A minibinder against a Sphingomonadaceae cupin domain

The starting design was a helical minibinder of 69 residues that lay with its first helix across a largely loop-built surface of a cupin domain from Sphingomonadaceae. All structures and binding effects described here were predicted by computation, and none was measured.

Target: MAIRVHDQSQLEWRKIGDIPMGWMRDHIDPSELAGRLSFHEPGSDTSMQLMEMRLAPQTLIAPHSHDNDEIFFIVEGSLHWRDKALGPGGSLYIPAGTEYSFRVGDEAARLLNFRARADHSFNPSTGNSKLAEKDHAG

Starting binder: EEDDEDLTPEEREEREEAAMRDLENVLFVLAARLGLTEEEVEAFMEKYGIKPPKYTFDQYEEAVIEMLR

Structure prediction before any mutation:
């Protein structure tokens, strides 16, 4: 087992809207499509995934859930949901199956997202979730 | 390859759509990591999308990399 080191200059960034996503595109807000993401650790069947997102101010992460637990960590900017906000240094643990939505605040956000393995699940809201009815990104 | 006798036309269509969606989700992650173009994703979906094998994520990644050679 070897330590892997990722210098910031080694990260490759992708515009989210340029990634082929098929059916998921209908469930991702246009403001999120303008954002960028990069994998620090790509994950696998046996190793964790670490993704970083850079999102413009006012980006909506539309309501959705995943089949696996995740952690968001806020490096820059803020995430807002309902009457709550979370800024730099804060983190969120989201259990599997929990629907969420966030809006980026007035400054661009840099977020880390951790998952225990490579995770390809995506469960968009069907419109019957009470939490998903608010104007927050998932 | 698949047994249609046990499925109504509607059940088959739903199963085919679900299988395509599952593989599209996998390909989204792989496209972000490997820089796949829309054409490359479409080629993979053409080969695998109607009846995806029961591959793990790592096995799908290997299959994608092999396709790109």
């Amino acid at each position: 087992m070897a330590i892997r080191v990722h210098d910031q200059s080694q990260l490759e960034w992708r515009k989210i809207g340029d990634i082929p996503m098929g059916w998921m595109r209908d469930h991702i807000d246009p403001s999120e499509l303008a954002g960028r993401l990069s994998f620090h650790e790509p994950g696998s069947d046996t190793s964790m995934q670490l993704m970083e997102m850079r999102l413009a101010p006012q980006t909506l992460i539309a309501p959705h859930s995943h089949d696996n637990d995740e952690i968001f960590f806020i490096v820059e900017g803020s995430l807002h949901w309902r009457d709550k906000a979370l800024g730099p240094g804060g983190s969120l643990y989201i259990p599997a199956g929990t629907e969420y939505s966030f809006r980026v605040g007035d400054e661009a956000a840099r977020l880390l997202n951790f998952r225990a393995r490579a995770d390809h699940s995506f469960n968009p809201s069907t419109g019957n979730s009470k939490l998903a009815e608010k104007d927050h990104a998932g | 390859e698949e047994d249609d006798e046990d499925l109504t036309p509607e059940e088959r269509e739903e199963r085919e759509e679900a299988a395509m969606r599952d593989l599209e989700n996998v390909l989204f992650v792989l496209a972000a990591r490997l820089g796949l173009t829309e054409e490359e994703v479409e080629a993979f979906m053409e080969k695998y999308g109607i009846k995806p094998p029961k591959y793990t994520f790592d096995q799908y990644e290997e299959a994608v990399i092999e396709m790109l050679r």

Along binder helix 1, Arg21, Glu24 and Asn25 gathered around target Trp23, while Asn25, Val26 and Val29 met target His120. Binder Phe28 lay against target Ile19, Met21 and Met24, and binder Ala32 and Arg33 reached target Phe39. Binder Ala31 and, from helix 2, Val41 touched target Pro20. Around the start of helix 3, binder Thr56, Phe57 and Asp58 hydrogen-bonded to target Asp45. This design was the first running best.

1. Val26→Ser was predicted to diminish binding greatly. The helix 1 valine had rested against target His120, and with serine the binder had no reliable placement. A small hydroxyl side chain probably covered the histidine ring less well than a branched hydrocarbon.

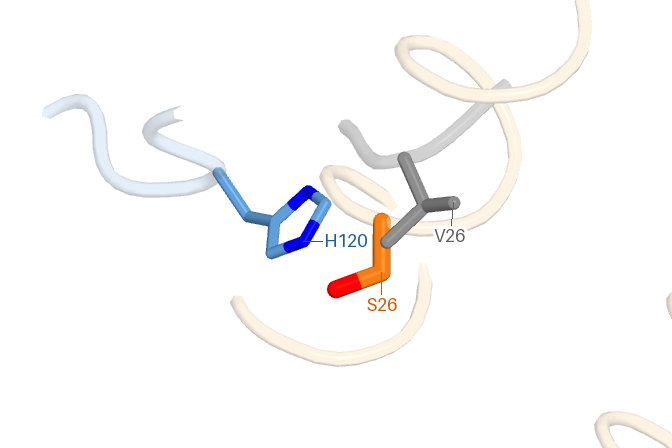
Val26→Ser beside target His120, with the old side chain in gray, the new one in orange and target residues in blue. The close-ups each come from a single predicted structure, whose polar contacts are dashed; the text counts only contacts that most of the models share.

2. With Arg21→Lys/Arg33→Glu, predicted binding was sharply reduced. Binder Arg21 had contacted target Trp23, while Arg33 had lain against target Phe39 and Pro42 and hydrogen-bonded to the backbone of Pro42 and Gly43. No dependable complex emerged. Reversing a charge was the more drastic chemistry, but the two changes were not separated.

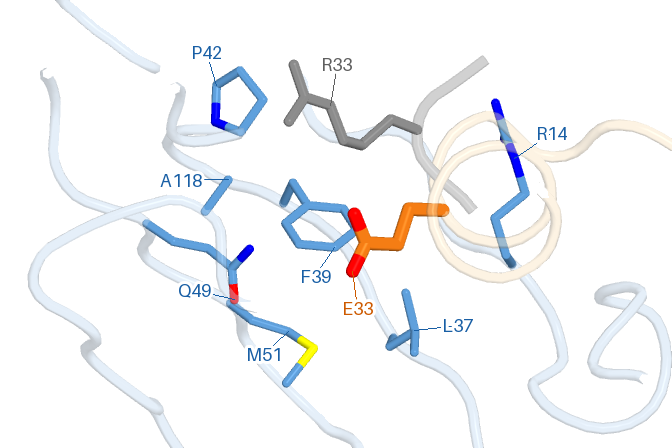
Arg33→Glu laid onto the earlier pose, near target Arg14, Phe39 and Pro42.

3. The modelled interface deteriorated severely with Glu24→Phe/Asn25→Tyr. Both original helix 1 residues had hydrogen-bonded to target Trp23, and Asn25 also to the backbone of target His120. Bulky rings plausibly could not reproduce that polar fit, though the pose was too uncertain to show it.

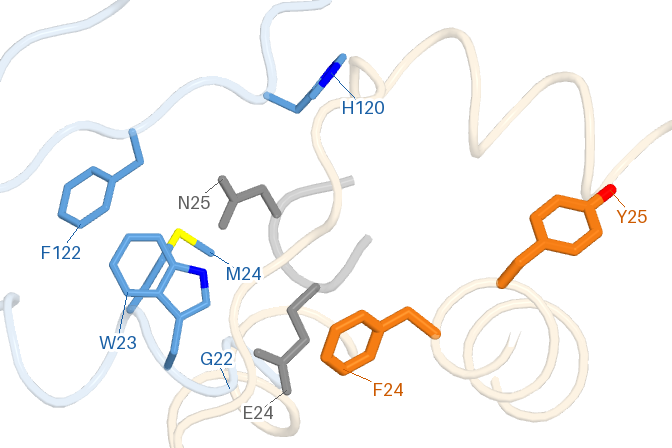
Glu24→Phe/Asn25→Tyr laid onto the earlier pose, near target Trp23, Met24 and His120.

4. Ala31→Ile was predicted to be very harmful. The larger side chain kept target Pro20 and added Ile19, but binder Ala32 lost its own contact with Ile19, and binder Arg33 lost its hydrogen bonds to the target backbone. The added bulk may have shifted this end of helix 1.

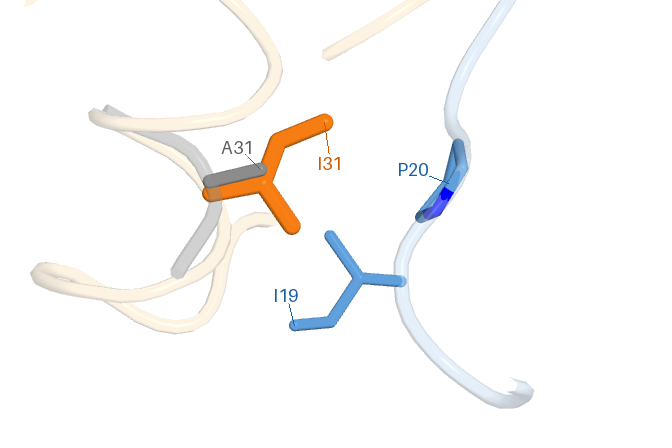
Ala31→Ile beside target Ile19 and Pro20.

5. Thr37→Met was predicted to impair binding badly. This binder loop residue had only grazed target Pro20, so its contacts did not explain why the variant found no settled pose. Threonine often caps the start of a helix, and it may have done so for helix 2.

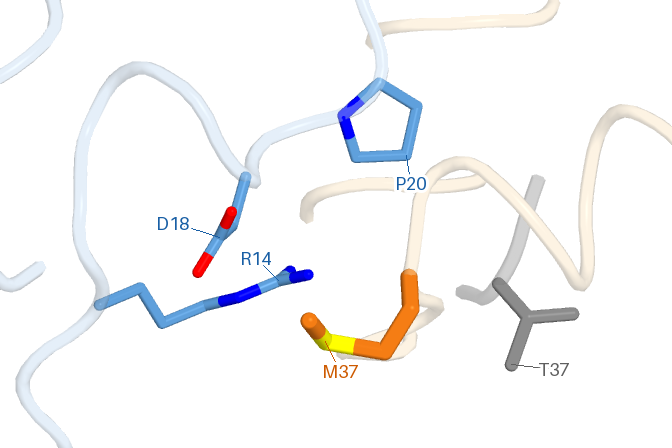
Thr37→Met near target Arg14, Asp18 and Pro20.

6. Val29→Leu was predicted to boost binding. Valine had touched only target His120, whereas leucine also reached Phe39 and Ala118, apparently filling nonpolar space beside helix 1. Elsewhere, binder Glu38 gained contact with target Pro20, and binder Arg33 left target Phe39. This became the running best, and Leu29 was carried forward.

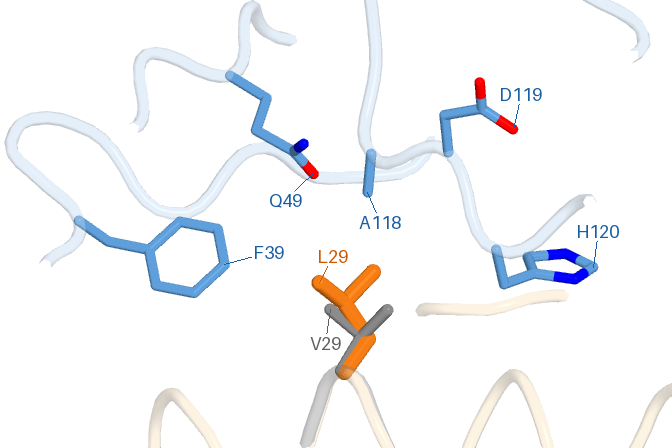
Val29→Leu among target Phe39, Ala118 and His120.

7. Predicted binding was greatly reduced by Phe57→Tyr. In helix 3, phenylalanine had leaned on target Ala118 and made a backbone hydrogen bond to Asp45, but tyrosine held no consistent contact. Helix 1 contacts changed too, with binder Phe28 trading target Ile19 for Pro20 and Gly22. In this sequence, the added hydroxyl seemed to alter how the binder sat.

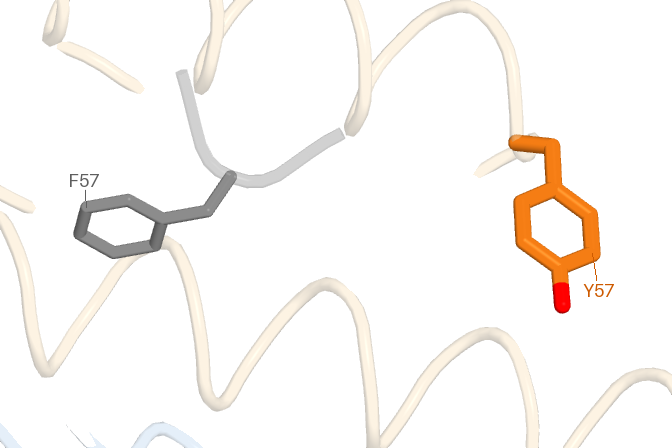
Phe57→Tyr, with the old binder laid onto the new pose.

8. Arg21→Lys/Ala31→Ser left predicted binding essentially unchanged. Lysine preserved the packing and backbone hydrogen bond with target Trp23, serine stayed on target Pro20, and binder Arg33 regained target Phe39. Keeping one side chain long and the other small seemed sufficient. Neither change was retained.

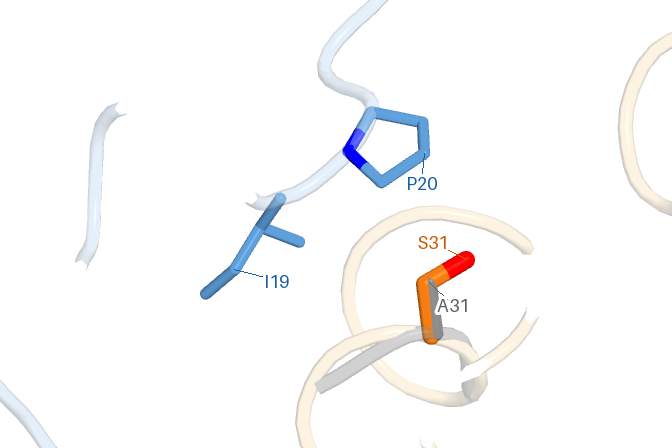
Ala31→Ser beside target Ile19 and Pro20.

9. Glu24→Trp/Ala32→Trp was predicted to be highly harmful. Binder Glu24 had hydrogen-bonded to the backbone of target Trp23, and Ala32 had nestled against target Ile19 and Phe39. The variant could not be placed with confidence. Losing the polar contact, crowding the alanine's site, or both could have been responsible.

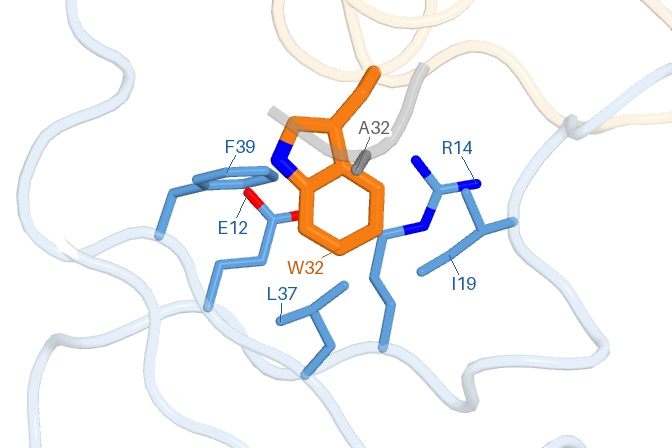
Ala32→Trp among target Arg14, Ile19, Leu37 and Phe39.

10. With Asp22→Gly/Phe57→Asn, the modelled interface deteriorated greatly, leaving no credible pose. The changes removed the binder carboxylate that had hydrogen-bonded to target His120 and the ring that had covered target Ala118. Glycine might also have loosened helix 1.

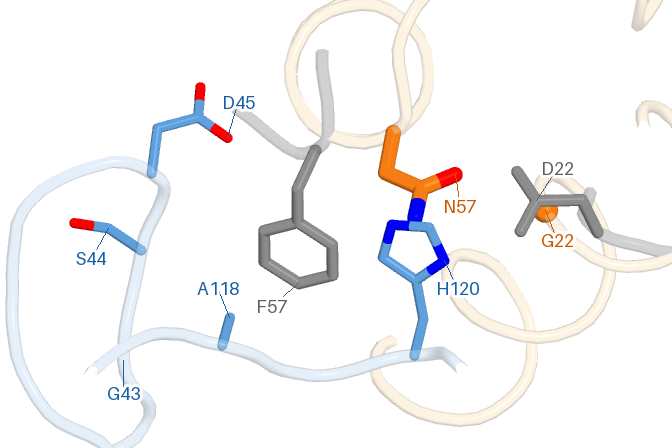
Asp22→Gly/Phe57→Asn laid onto the earlier pose, near target Asp45, Ala118 and His120.

11. Arg21→Lys/Glu38→Lys was predicted to diminish binding steeply. The original residues had touched target Trp23 and Pro20, respectively, and the new arrangement was unresolved. Because Lys21 had been tolerated in design 8, suspicion fell on the charge reversal in helix 2, although it was not tested alone.

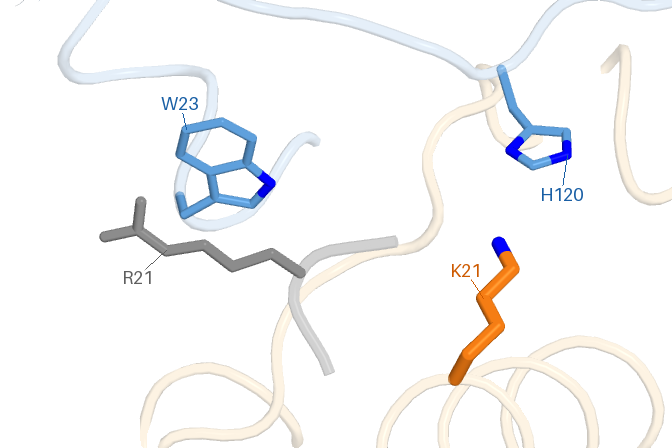
Arg21→Lys laid onto the earlier pose, near target Trp23 and His120.

12. Predicted binding was much reduced with Ala32→Leu/Phe57→Arg, and no convincing complex formed. Leucine may have overfilled the space by target Ile19 and Phe39, while arginine put a charge where a nonpolar ring had met target Ala118. Either could have contributed.

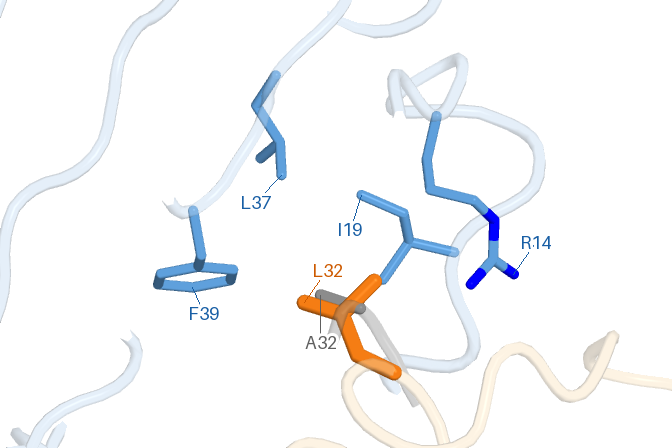
Ala32→Leu among target Arg14, Ile19, Leu37 and Phe39.

13. Asn25→Tyr/Thr56→Ile was predicted to impair binding severely. Tyrosine spread over target Met24 and Asp119 through Phe122 and hydrogen-bonded to Arg115, but gave up the asparagine's bonds to target Trp23 and His120. In the binder loop, isoleucine touched target Asp45 without threonine's hydrogen bond. Binder Asp22 also lost its bond to target His120, and binder Leu29 lost target Phe39 and Ala118. The broader packing apparently did not repay these losses.

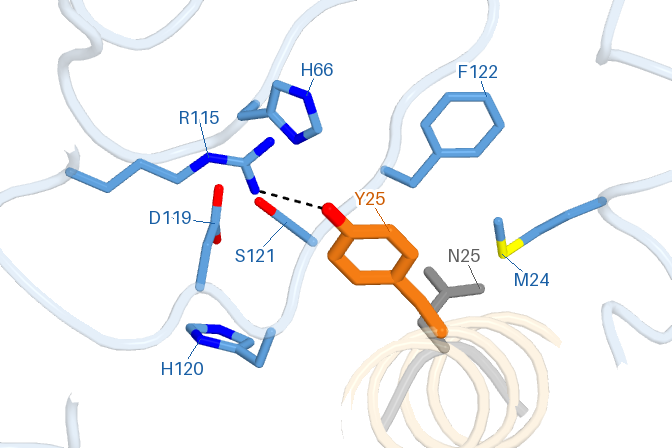
Asn25→Tyr near target Met24, Arg115, His120 and Phe122.

14. Arg21→Val/Phe57→Leu was predicted to be very harmful, and the binder's position became uncertain. Valine is short and a poorer helix former, so it may have served less well against target Trp23. Leucine kept position 57 nonpolar but lacked the flat ring that had met target Ala118.

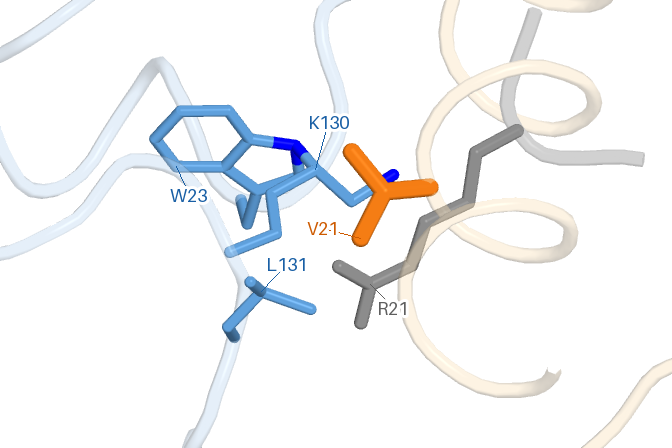
Arg21→Val near target Trp23, Lys130 and Leu131.

15. The modelled interface deteriorated sharply with Ala31→Asp/Thr56→Lys, and no trustworthy pose remained. Aspartate brought a charge to the nonpolar contact with target Pro20, and lysine removed the hydroxyl that had bonded to target Asp45. Any attraction between lysine and that acid was evidently too little to rescue the pair.

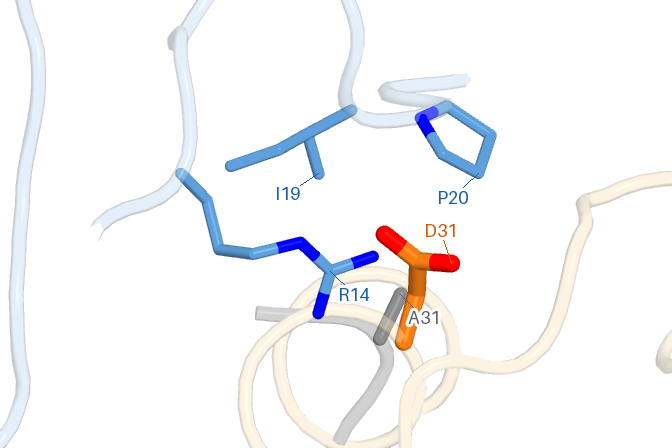
Ala31→Asp near target Arg14, Ile19 and Pro20.

16. Glu38→Tyr/Phe57→Lys was predicted to diminish binding greatly. Binder Glu38 had rested on target Pro20 and Phe57 on target Ala118, but the variant had no well-defined placement. As in design 12, a flexible cation may have been a poor substitute for the ring, though its share of the loss was unknown.

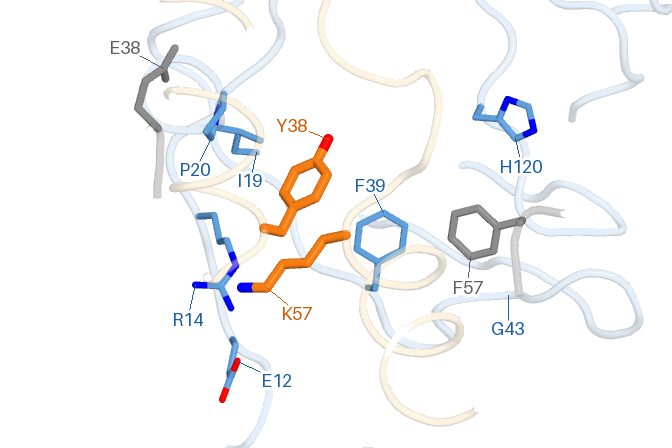
Glu38→Tyr/Phe57→Lys laid onto the earlier pose, near target Arg14, Pro20, Gly43 and His120.

17. With Val41→Ile, predicted binding was reduced. The helix 2 side chain still met target Pro20, and binder Arg33 regained target Phe39, so the contacts offered no clear cause. The extra carbon may have fitted less comfortably.

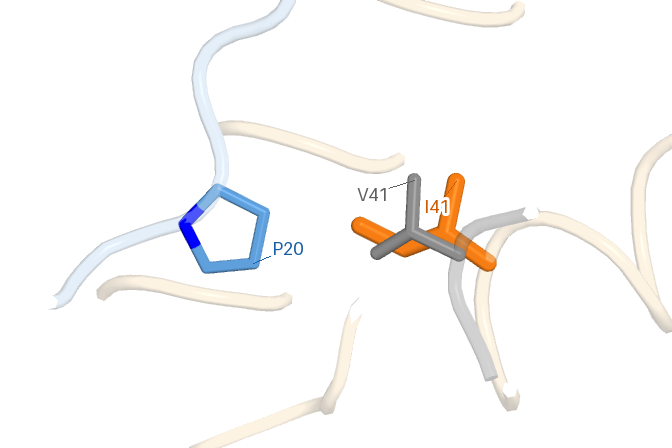
Val41→Ile beside target Pro20.

18. Arg33→Tyr was predicted to be harmless, with no clear gain. The ring lay against target Phe39 and Pro42, giving up arginine's hydrogen bonds to the backbone of Pro42 and Gly43, while binder Glu24 picked up target Gly22. Aromatic packing seemed to offset the lost bonds. Design 6 remained the running best.

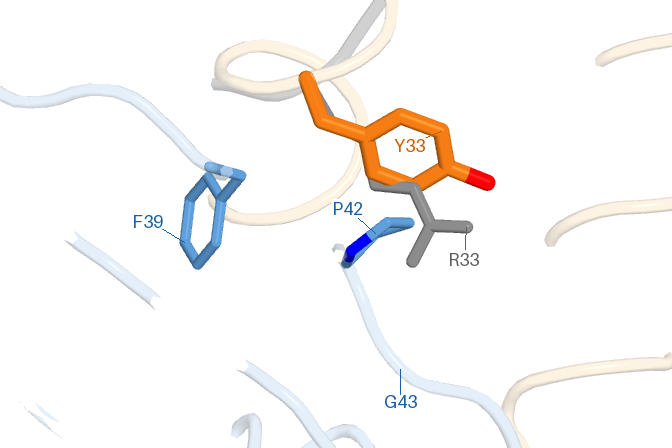
Arg33→Tyr beside target Phe39, Pro42 and Gly43.

19. Leu34→Tyr/Phe57→Tyr was predicted to improve binding. Binder Tyr57 kept target Ala118 and the backbone hydrogen bond to Asp45, and added Ser44 and His120. In helix 1, Tyr34 only brushed target Arg14, where leucine had made no lasting contact. Binder Arg33 gained a backbone hydrogen bond to target Arg14 and lost its bond to Gly43, and binder Leu29 left target Phe39. Since Tyr57 alone had fared badly in design 7, Tyr34 may have helped seat the binder so that Tyr57 fitted, but Tyr34 was never tried alone. Both changes were kept.

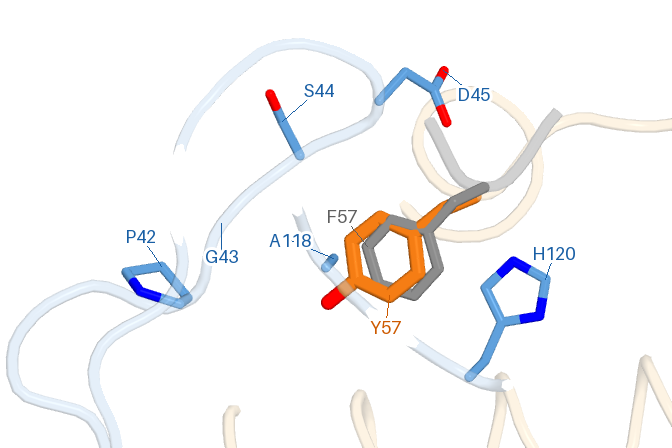
Phe57→Tyr among target Ser44, Asp45, Ala118 and His120.

Design 19 was the best overall, carrying Val29→Leu/Leu34→Tyr/Phe57→Tyr. Its predicted binding was greatly improved over the start, and its interface was modelled with confidence.

Final binder: EEDDEDLTPEEREEREEAAMRDLENVLFLLAARYGLTEEEVEAFMEKYGIKPPKYTYDQYEEAVIEMLR

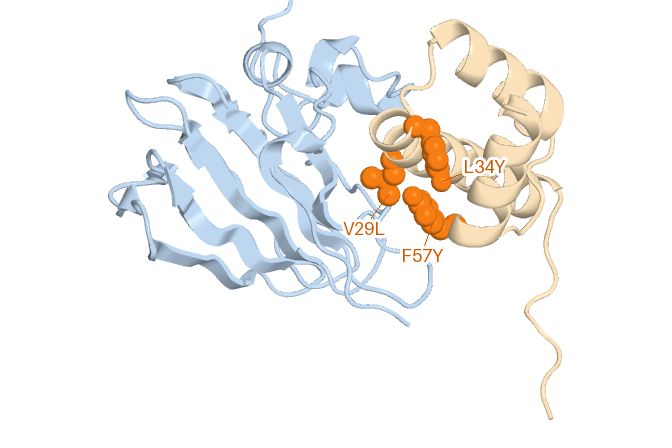
The whole final complex, with the target in pale blue, the binder in pale orange and the side chains that differ from the start as orange spheres.

For this target, the predictions favored a binder helix with polar groups at one end of its contact face and closely fitted nonpolar groups further along. Binder Asp22, Glu24 and Asn25 supplied hydrogen bonds around target Trp23 and His120, supported by a long arginine or lysine at 21. Binder Val26 and Leu29 covered target His120, with leucine extending to Ala118, and Phe28, which was never varied, covered target Ile19, Met21 and Met24. Small residues at binder positions 31 and 32 and valine at 41 suited the target's Ile19–Pro20 loop, while binder position 33 accepted arginine or tyrosine. Near target Asp45 and Ala118, the favored designs had threonine at 56 and an aromatic ring at 57, with tyrosine helping only alongside Tyr34.

The predictions disfavored serine at binder position 26, isoleucine at 31 or 41, and methionine at 37. Less certainly, because these changes came in pairs, they also argued against bulky residues at 24, 25 and 32, charge reversals at 33 and 38, a charge at 31, and loss of the ring at 57.